# Side-chain changes in a nanobody against a ribosomal protein L51/S25/CI-B8 domain

Target sequence: MSSWQKLIGTNLRELRFVFCQNSQRSLGLRNYIAKNYWNLKNQNPNFPLIVRECEEADPYIIARYQYGVEKKAFAANNNEAEIENIIKTLVEQSNKVNNQMQK

Starting nanobody: QVQLVETGGGLVQPGGSLRLSCTASGFTFRRYLMNWVRQAPGKGLEWLSGIFSSGSLKYYADSVKGRFTISRDNAKNTLYLQMNSLQPDDTAVYFCARMDVESRSNSVDYWGQGTQVTVSS

Computed backbone of the complex, before any changes:
Amino acid sequence: MSSWQKLIGTNLRELRFVFCQNSQRSLGLRNYIAKNYWNLKNQNPNFPLIVRECEEADPYIIARYQYGVEKKAFAANNNEAEIENIIKTLVEQSNKVNNQMQK
Amino acid sequence: QVQLVETGGGLVQPGGSLRLSCTASGFTFRRYLMNWVRQAPGKGLEWLSGIFSSGSLKYYADSVKGRFTISRDNAKNTLYLQMNSLQPDDTAVYFCARMDVESRSNSVDYWGQGTQVTVSS
């Protein structure tokens, strides 16, 4: 259990995962979600962990921040560890994103 | 009107097997994450397993992993739970639950009435 996972609901307002249910390009994101979705939901029961399974979708992850800013990260052909690092980066960059909105 | 109806419960000896079914109506079944939840006598709800809309992505709680298999048939609007190696601790009412993971509500919004599973020696 990583310390950044506890910050998901604090740092973000929403995480959205989009992927194809069958393609090899989405395999890493699918596997990450299969292993981690329920644990993350249980740790953050009021936090929107949104999952869209879309035929032919190229996989990506969107984070929404406190002033409505969204950041998109492409997820194609990443393994589970690389997917985790993408999500960690999205969570940990919240101060930078939110400070840009104060201007 | 959304309806979820569980069937397949009953009395079984330890080590035995049962297959639960949940028939869904009143909504586009294939678009929802579906779950099995149970409540043992005098206990709270225990979340057991979930299956995403395509049926290829599944989750299991550690207490049932390896013994239970969730599946769905989107053409028949039916959710299944195959339960093997049943033990007395599996005695509970088993519920089918719908969860909308595509909206910001991201929560369970409908439950079935449940089916009783009793495992006794």

The target is a ribosomal protein L51/S25/CI-B8 domain protein from Oligohymenophorea. Its site includes a helical surface bearing Ile33, Ala34, Tyr37, Trp38 and Lys41, a strand running from Leu49 to Glu53, and a loop carrying Gln21. Residues are numbered sequentially along each chain, without an antibody numbering scheme.

All structures and outcomes here reflect a prediction model's view of the interface, and none is a laboratory measurement. Each trial alters the working design, the best so far, and is compared with it.

## Trial 1: F52V

Phe52, in the binder's CDR2, rests against target Ile33, Tyr37 and Val51. Replacing it with valine is expected to reduce affinity sharply, and the change is dropped. No reliable binding arrangement emerges, probably because valine is too small to span the hydrophobic surface between helix and strand.

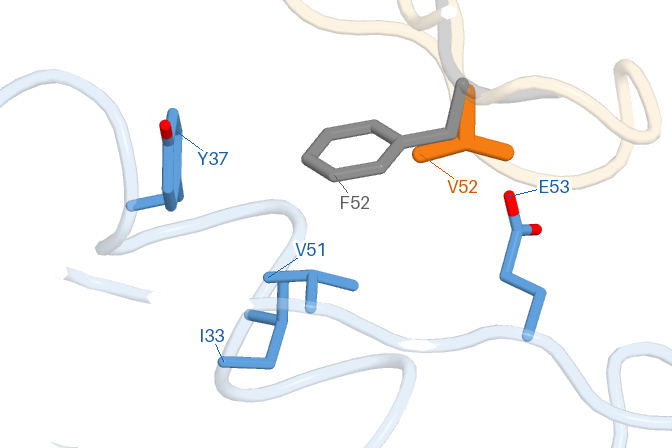
F52V beside target Ile33, Tyr37, Val51 and Glu53, with the old side chain gray, the new one orange and target residues blue. The close-ups each come from a single predicted structure, whose polar contacts are dashed; the text goes by what most predictions agree on, which may be fewer bonds.

## Trial 2: S56T/V101P

CDR2 Ser56 grazes target Gln21, while CDR3 Val101 lies against target Val51 and shares a backbone hydrogen bond with it. The pair outperforms the starting nanobody in silico and is carried forward. Thr56 remains peripheral, Pro101 keeps the bond, and binder Leu33 gains contact with target Tyr37 as binder Met99 leaves target Lys41. Proline may stiffen the loop in a useful shape, although neither change is tested alone.

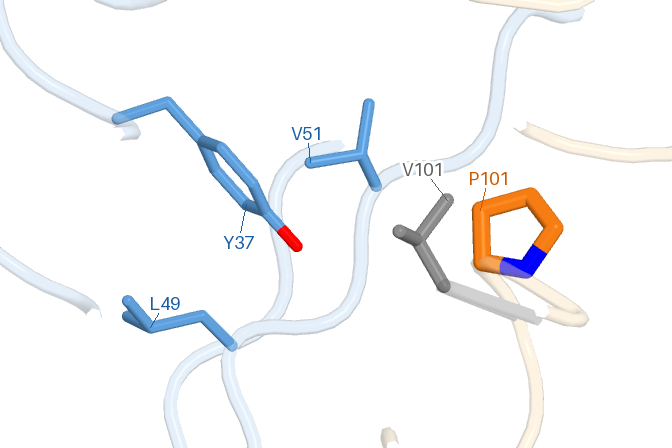
V101P with target Tyr37, Leu49 and Val51.

## Trial 3: S103F

CDR3 Ser103 makes only glancing contact with target Ile50. Phenylalanine here is predicted to be very harmful, so serine stays. The complex cannot be placed with confidence, a result that the faint original contact does not explain.

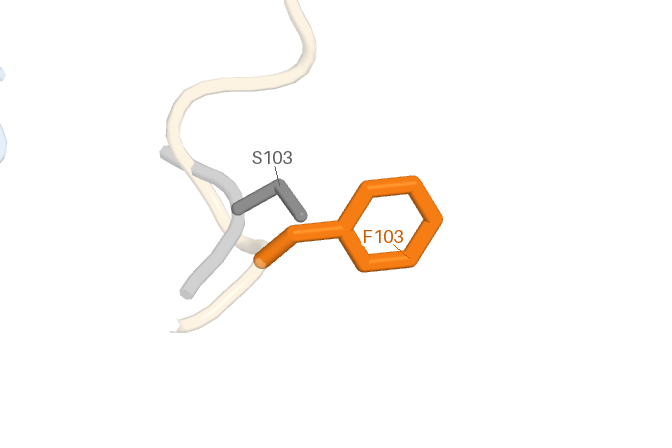
Close-up of the binder's S103F change.

## Trial 4: Y59N

CDR2 Tyr59 leans on target Trp38. Asparagine is expected to enhance affinity and joins the working design. It preserves that contact and hydrogen-bonds to the backbone of target Ala34 and Lys35, while binder Phe52 reaches target Trp38 and binder Met99 reaches target Tyr37. A short amide seems to fit this helix more closely than the long aromatic side chain.

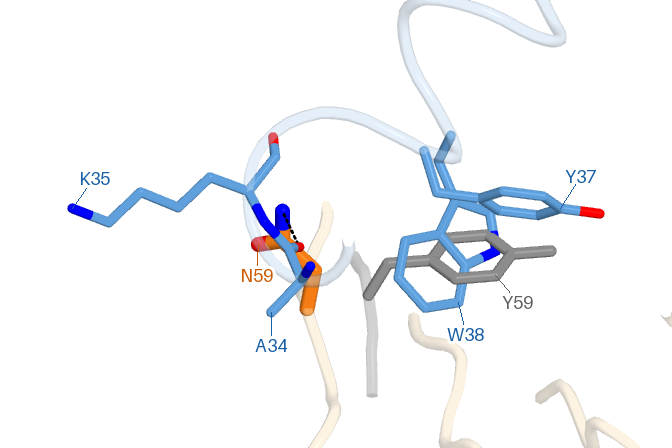
Y59N among target Ala34, Lys35, Tyr37 and Trp38.

## Trial 5: M99R

CDR3 Met99 now sits against target Tyr37. The arginine variant underperforms badly in silico and is discarded. It has no dependable pose, possibly because it brings a positive charge to an aromatic surface close to target Lys41.

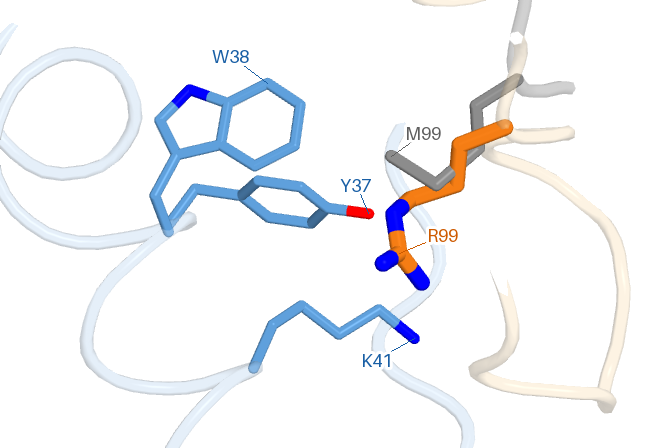
M99R near target Tyr37, Trp38 and Lys41.

## Trial 6: F52P/S103K

Binder Phe52 touches target Ile33, Tyr37, Trp38, Val51 and Glu53, whereas binder Ser103 only brushes target Ile50. A large loss of affinity is predicted, and neither change is kept. The binding geometry becomes uncertain. Removal of the aromatic ring is a plausible cause, though the lysine may contribute.

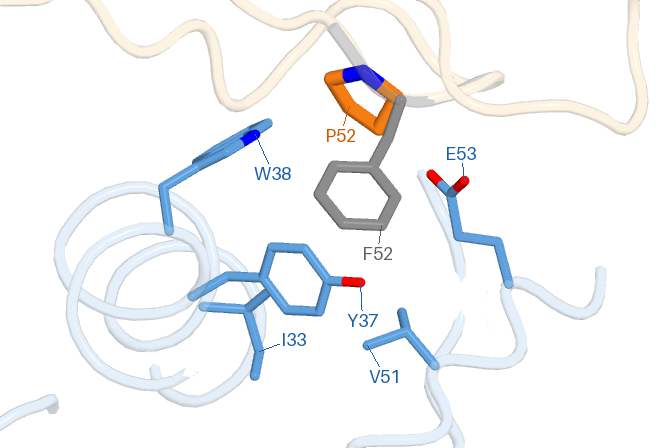
F52P with target Ile33, Tyr37, Trp38, Val51 and Glu53.

## Trial 7: G50S

CDR2 Gly50 lies just within reach of target Trp38. Serine is predicted to be harmful, and glycine remains. The new side chain adds no substantial contact, while binder Leu33 loses its packing with target Tyr37 and Trp38, and binder Phe52 loses target Ile33. Even a small side chain here may displace its neighbours.

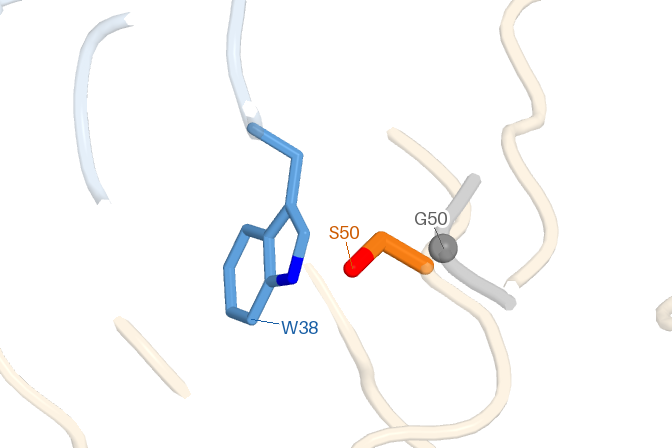
G50S next to target Trp38.

## Trial 8: N59W/N106W

Binder Asn59 bonds to the target backbone at Ala34 and Lys35 and touches Trp38. CDR3 Asn106 hydrogen-bonds to target Lys41 and the Leu49 backbone, and also contacts Pro48. Together, the tryptophans are expected to reduce affinity greatly and are rejected. No convincing complex results. Bulky rings probably cannot reproduce the close polar contacts, but the two effects cannot be separated.

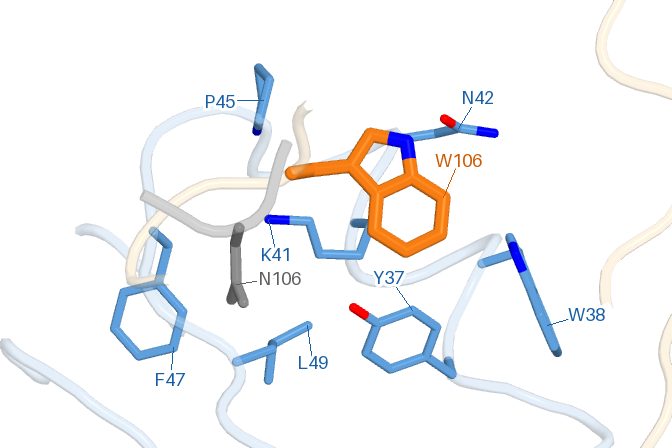
N106W with target residues including Tyr37, Trp38, Lys41 and Leu49.

## Trial 9: F52N

Binder Phe52 bridges the target's helical surface and its strand around Val51. With asparagine in its place, the design underperforms severely in silico, so phenylalanine is retained. The pose is again unresolved. Valine, proline and asparagine all lack a broad hydrophobic ring, which this position appears to need.

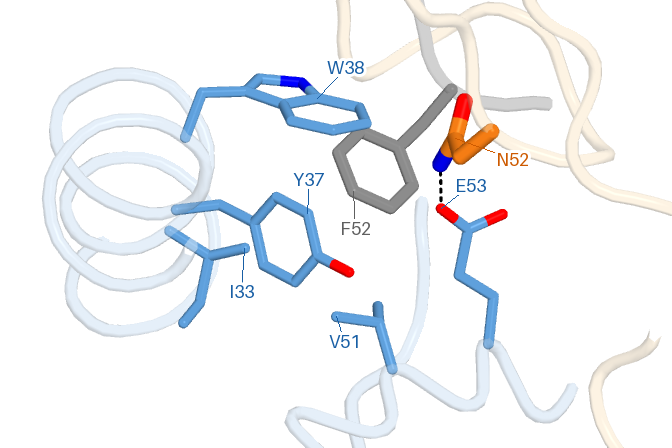
F52N facing target Ile33, Tyr37, Trp38, Val51 and Glu53.

## Trial 10: L57V

CDR2 Leu57 nestles against target Phe19, Arg30 and Ala34. Valine is predicted to be helpful and is adopted. It keeps the same partners, while binder Thr56 gains a hydrogen bond to the target Gln21 backbone and binder Ser53 loses a side-chain bond to target Glu53. The shorter hydrophobic group may let CDR2 settle more comfortably.

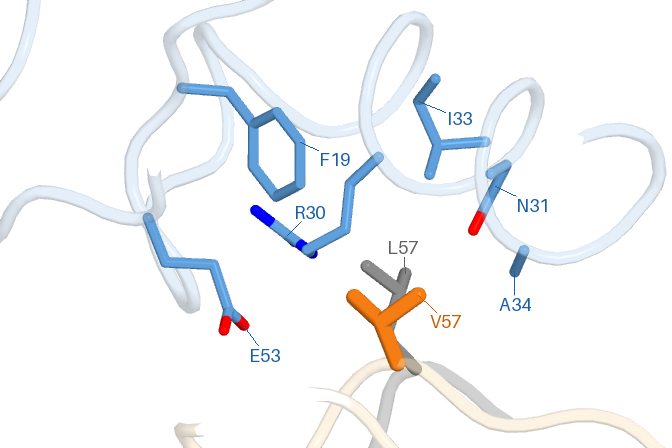
L57V among target residues including Phe19, Arg30, Ile33 and Ala34.

## Trial 11: S107E

CDR3 Ser107 has no consistent contact with the target. Glutamate is predicted to be harmless but offers no clear gain, leaving the working design as it is. It also finds no lasting partner, which probably explains the tolerance.

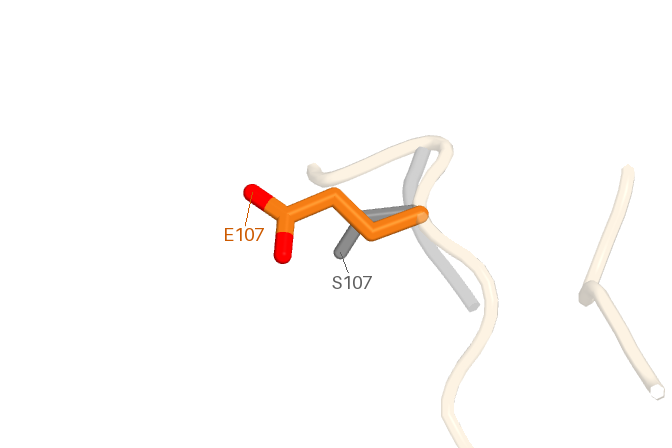
Close-up of the binder's S107E change.

## Trial 12: M99V/S103V

Binder Met99 contacts target Tyr37, and binder Ser103 skims target Ile50. The double valine variant is expected to reduce affinity steeply and is set aside. Its placement on the target is unreliable. Two β-branched residues might distort CDR3, but neither can be blamed individually.

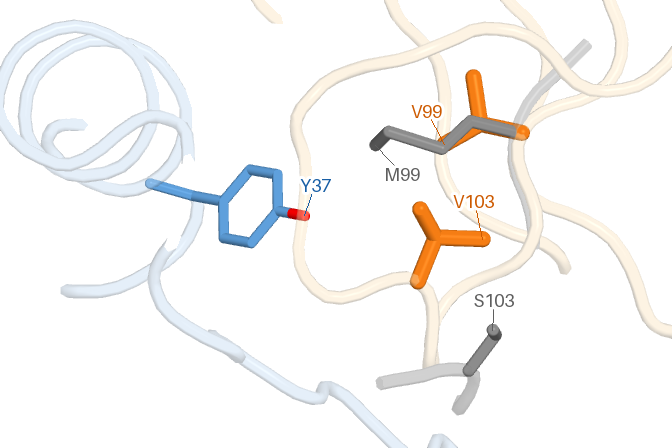
M99V/S103V with target Tyr37.

## Trial 13: R104E

CDR3 Arg104 forms a salt bridge with target Glu14, touches target Pro48 and lies near the like charge of target Arg64. Reversing the charge leaves predicted affinity about the same, and arginine stays. Glu104 pairs with Arg64 but now lies near Glu14, apparently exchanging one mix of attraction and repulsion for another.

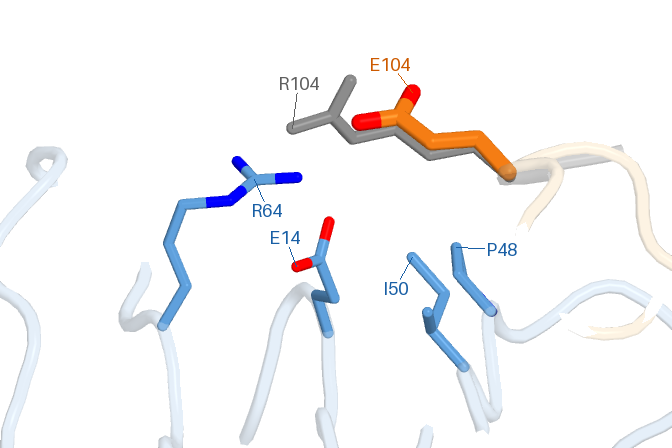
R104E beside target Glu14, Pro48, Ile50 and Arg64.

## Trial 14: N106T

Binder Asn106 fits against target Lys41, Pro48 and Leu49, hydrogen-bonding to the lysine and the leucine backbone. Threonine underperforms in silico and is not taken up. It holds no steady contact, suggesting that its short, branched side chain cannot match the reach of the amide.

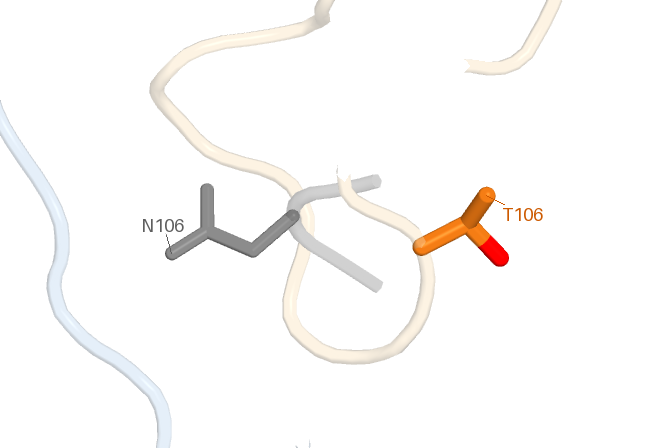
Close-up of the binder's N106T change.

## Trial 15: S53G/S54G/S107E

CDR2 Ser53 and Ser54 both bond to target Glu53 through their backbones. Ser54 also bonds to it through its hydroxyl and touches target Gln21, while binder Ser107 has no regular partner. The combination outperforms the working design in silico and replaces it. Both glycines keep the backbone bonds, and Glu107 remains unengaged. Since S107E alone is neutral, the glycines probably supply the gain, perhaps by easing the turn around the target's carboxylate.

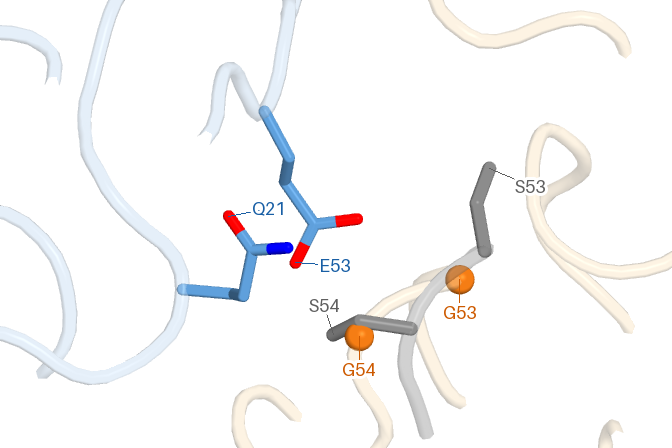
S53G/S54G beside target Gln21 and Glu53.

## Trial 16: G50R/G54I/S103K

Binder Gly50 and Ser103 lightly touch target Trp38 and Ile50, respectively, and the binder's Gly54 backbone bonds to target Glu53. These changes are predicted to be highly harmful, and none is retained. No trustworthy pose is found. Large side chains may crowd the glycine positions, although every variant that replaces Ser103 also fares poorly.

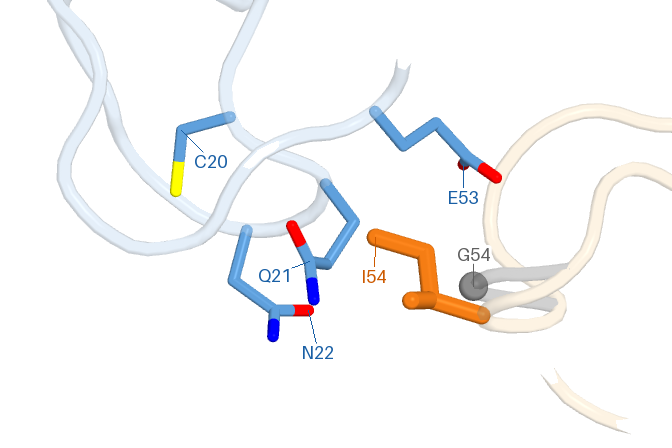
G54I near target Cys20, Gln21, Asn22 and Glu53.

## Trial 17: T56H/P101L

Binder Thr56 hydrogen-bonds to the target Gln21 backbone, and binder Pro101 meets target Val51 through packing and a backbone bond. Predicted affinity falls markedly, so both changes are discarded. His56 scarcely reaches Gln21, and Leu101 touches target Tyr37 and Val51 without the backbone bond. Binder Asn59 and Asn106 also lose bonds to target Ala34 and Lys41, respectively. The new packing seems unable to offset the lost hydrogen bonds, though each change's share is unknown.

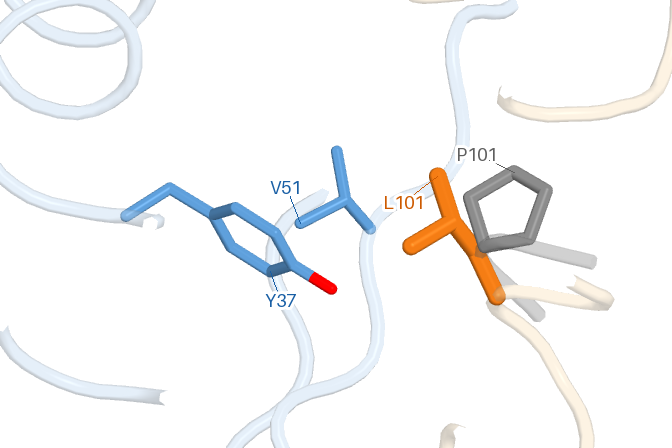
P101L with target Tyr37 and Val51.

## Trial 18: L33V

Leu33, in the binder's CDR1, rests on target Tyr37. Valine is neutral in silico, and the working design keeps leucine. Val33 touches both target Tyr37 and Trp38, while binder Asn106 trades a bond to target Lys41 for one to the target Asn44 backbone. Either aliphatic side chain appears adequate.

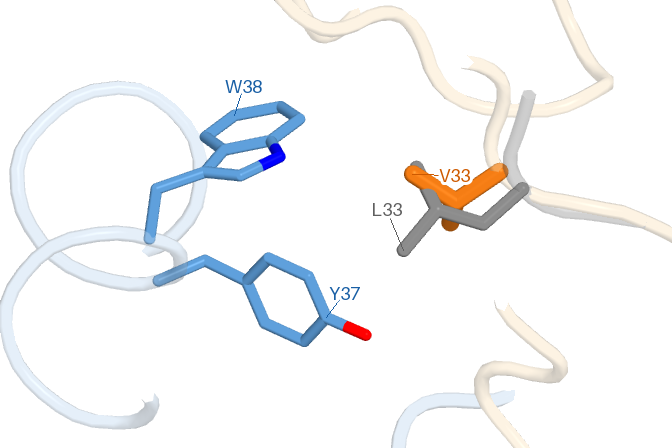
L33V against target Tyr37 and Trp38.

## The final design and what the target favors

The best design overall carries S53G/S54G/S56T/L57V/Y59N/V101P/S107E. It far outperforms the starting nanobody in silico, and its interface is predicted with confidence.

Final sequence: QVQLVETGGGLVQPGGSLRLSCTASGFTFRRYLMNWVRQAPGKGLEWLSGIFGGGTVKNYADSVKGRFTISRDNAKNTLYLQMNSLQPDDTAVYFCARMDPESRSNEVDYWGQGTQVTVSS

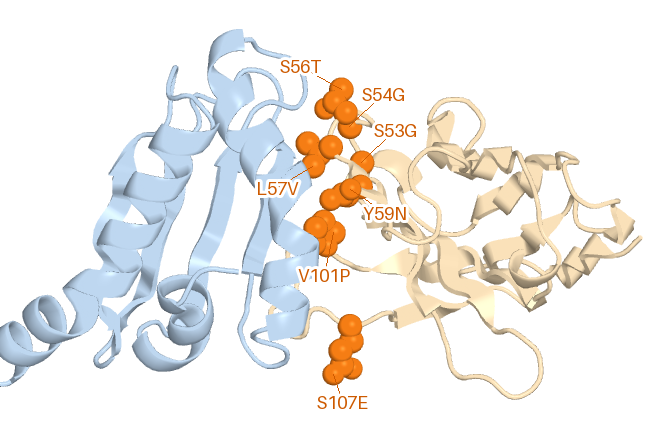
The whole final complex, with the target pale blue, the binder pale orange and side chains that differ from the start as orange spheres.

The predictions favor a hydrophobic centre built on binder Phe52, which covers target Ile33, Tyr37, Trp38 and Val51. Binder Trp47 and a leucine or valine at position 33 support it against the target's aromatic pair. A compact valine suits binder position 57, beside target Phe19 and Ala34.

Around that centre, they favor hydrogen bonds involving backbone atoms. Asparagines at binder positions 59 and 106 reach the target backbone at Ala34 and Leu49, binder Thr56 reaches it at Gln21, and binder Pro101 pairs with it at Val51. Glycines at binder positions 53 and 54 hold target Glu53. Binder Glu102 forms a salt bridge with target Arg52, although its importance is untested, while position 104 accepts arginine or glutamate and position 107 serine or glutamate.

The predictions disfavor removing the ring at binder position 52, enlarging Gly50, placing arginine at 99 or shortening Asn106. Variants with bulky residues at the hydrogen-bonding positions also fare poorly, though these are tested only in combination. Binder Ser103 is best preserved, despite how little of the target it touches.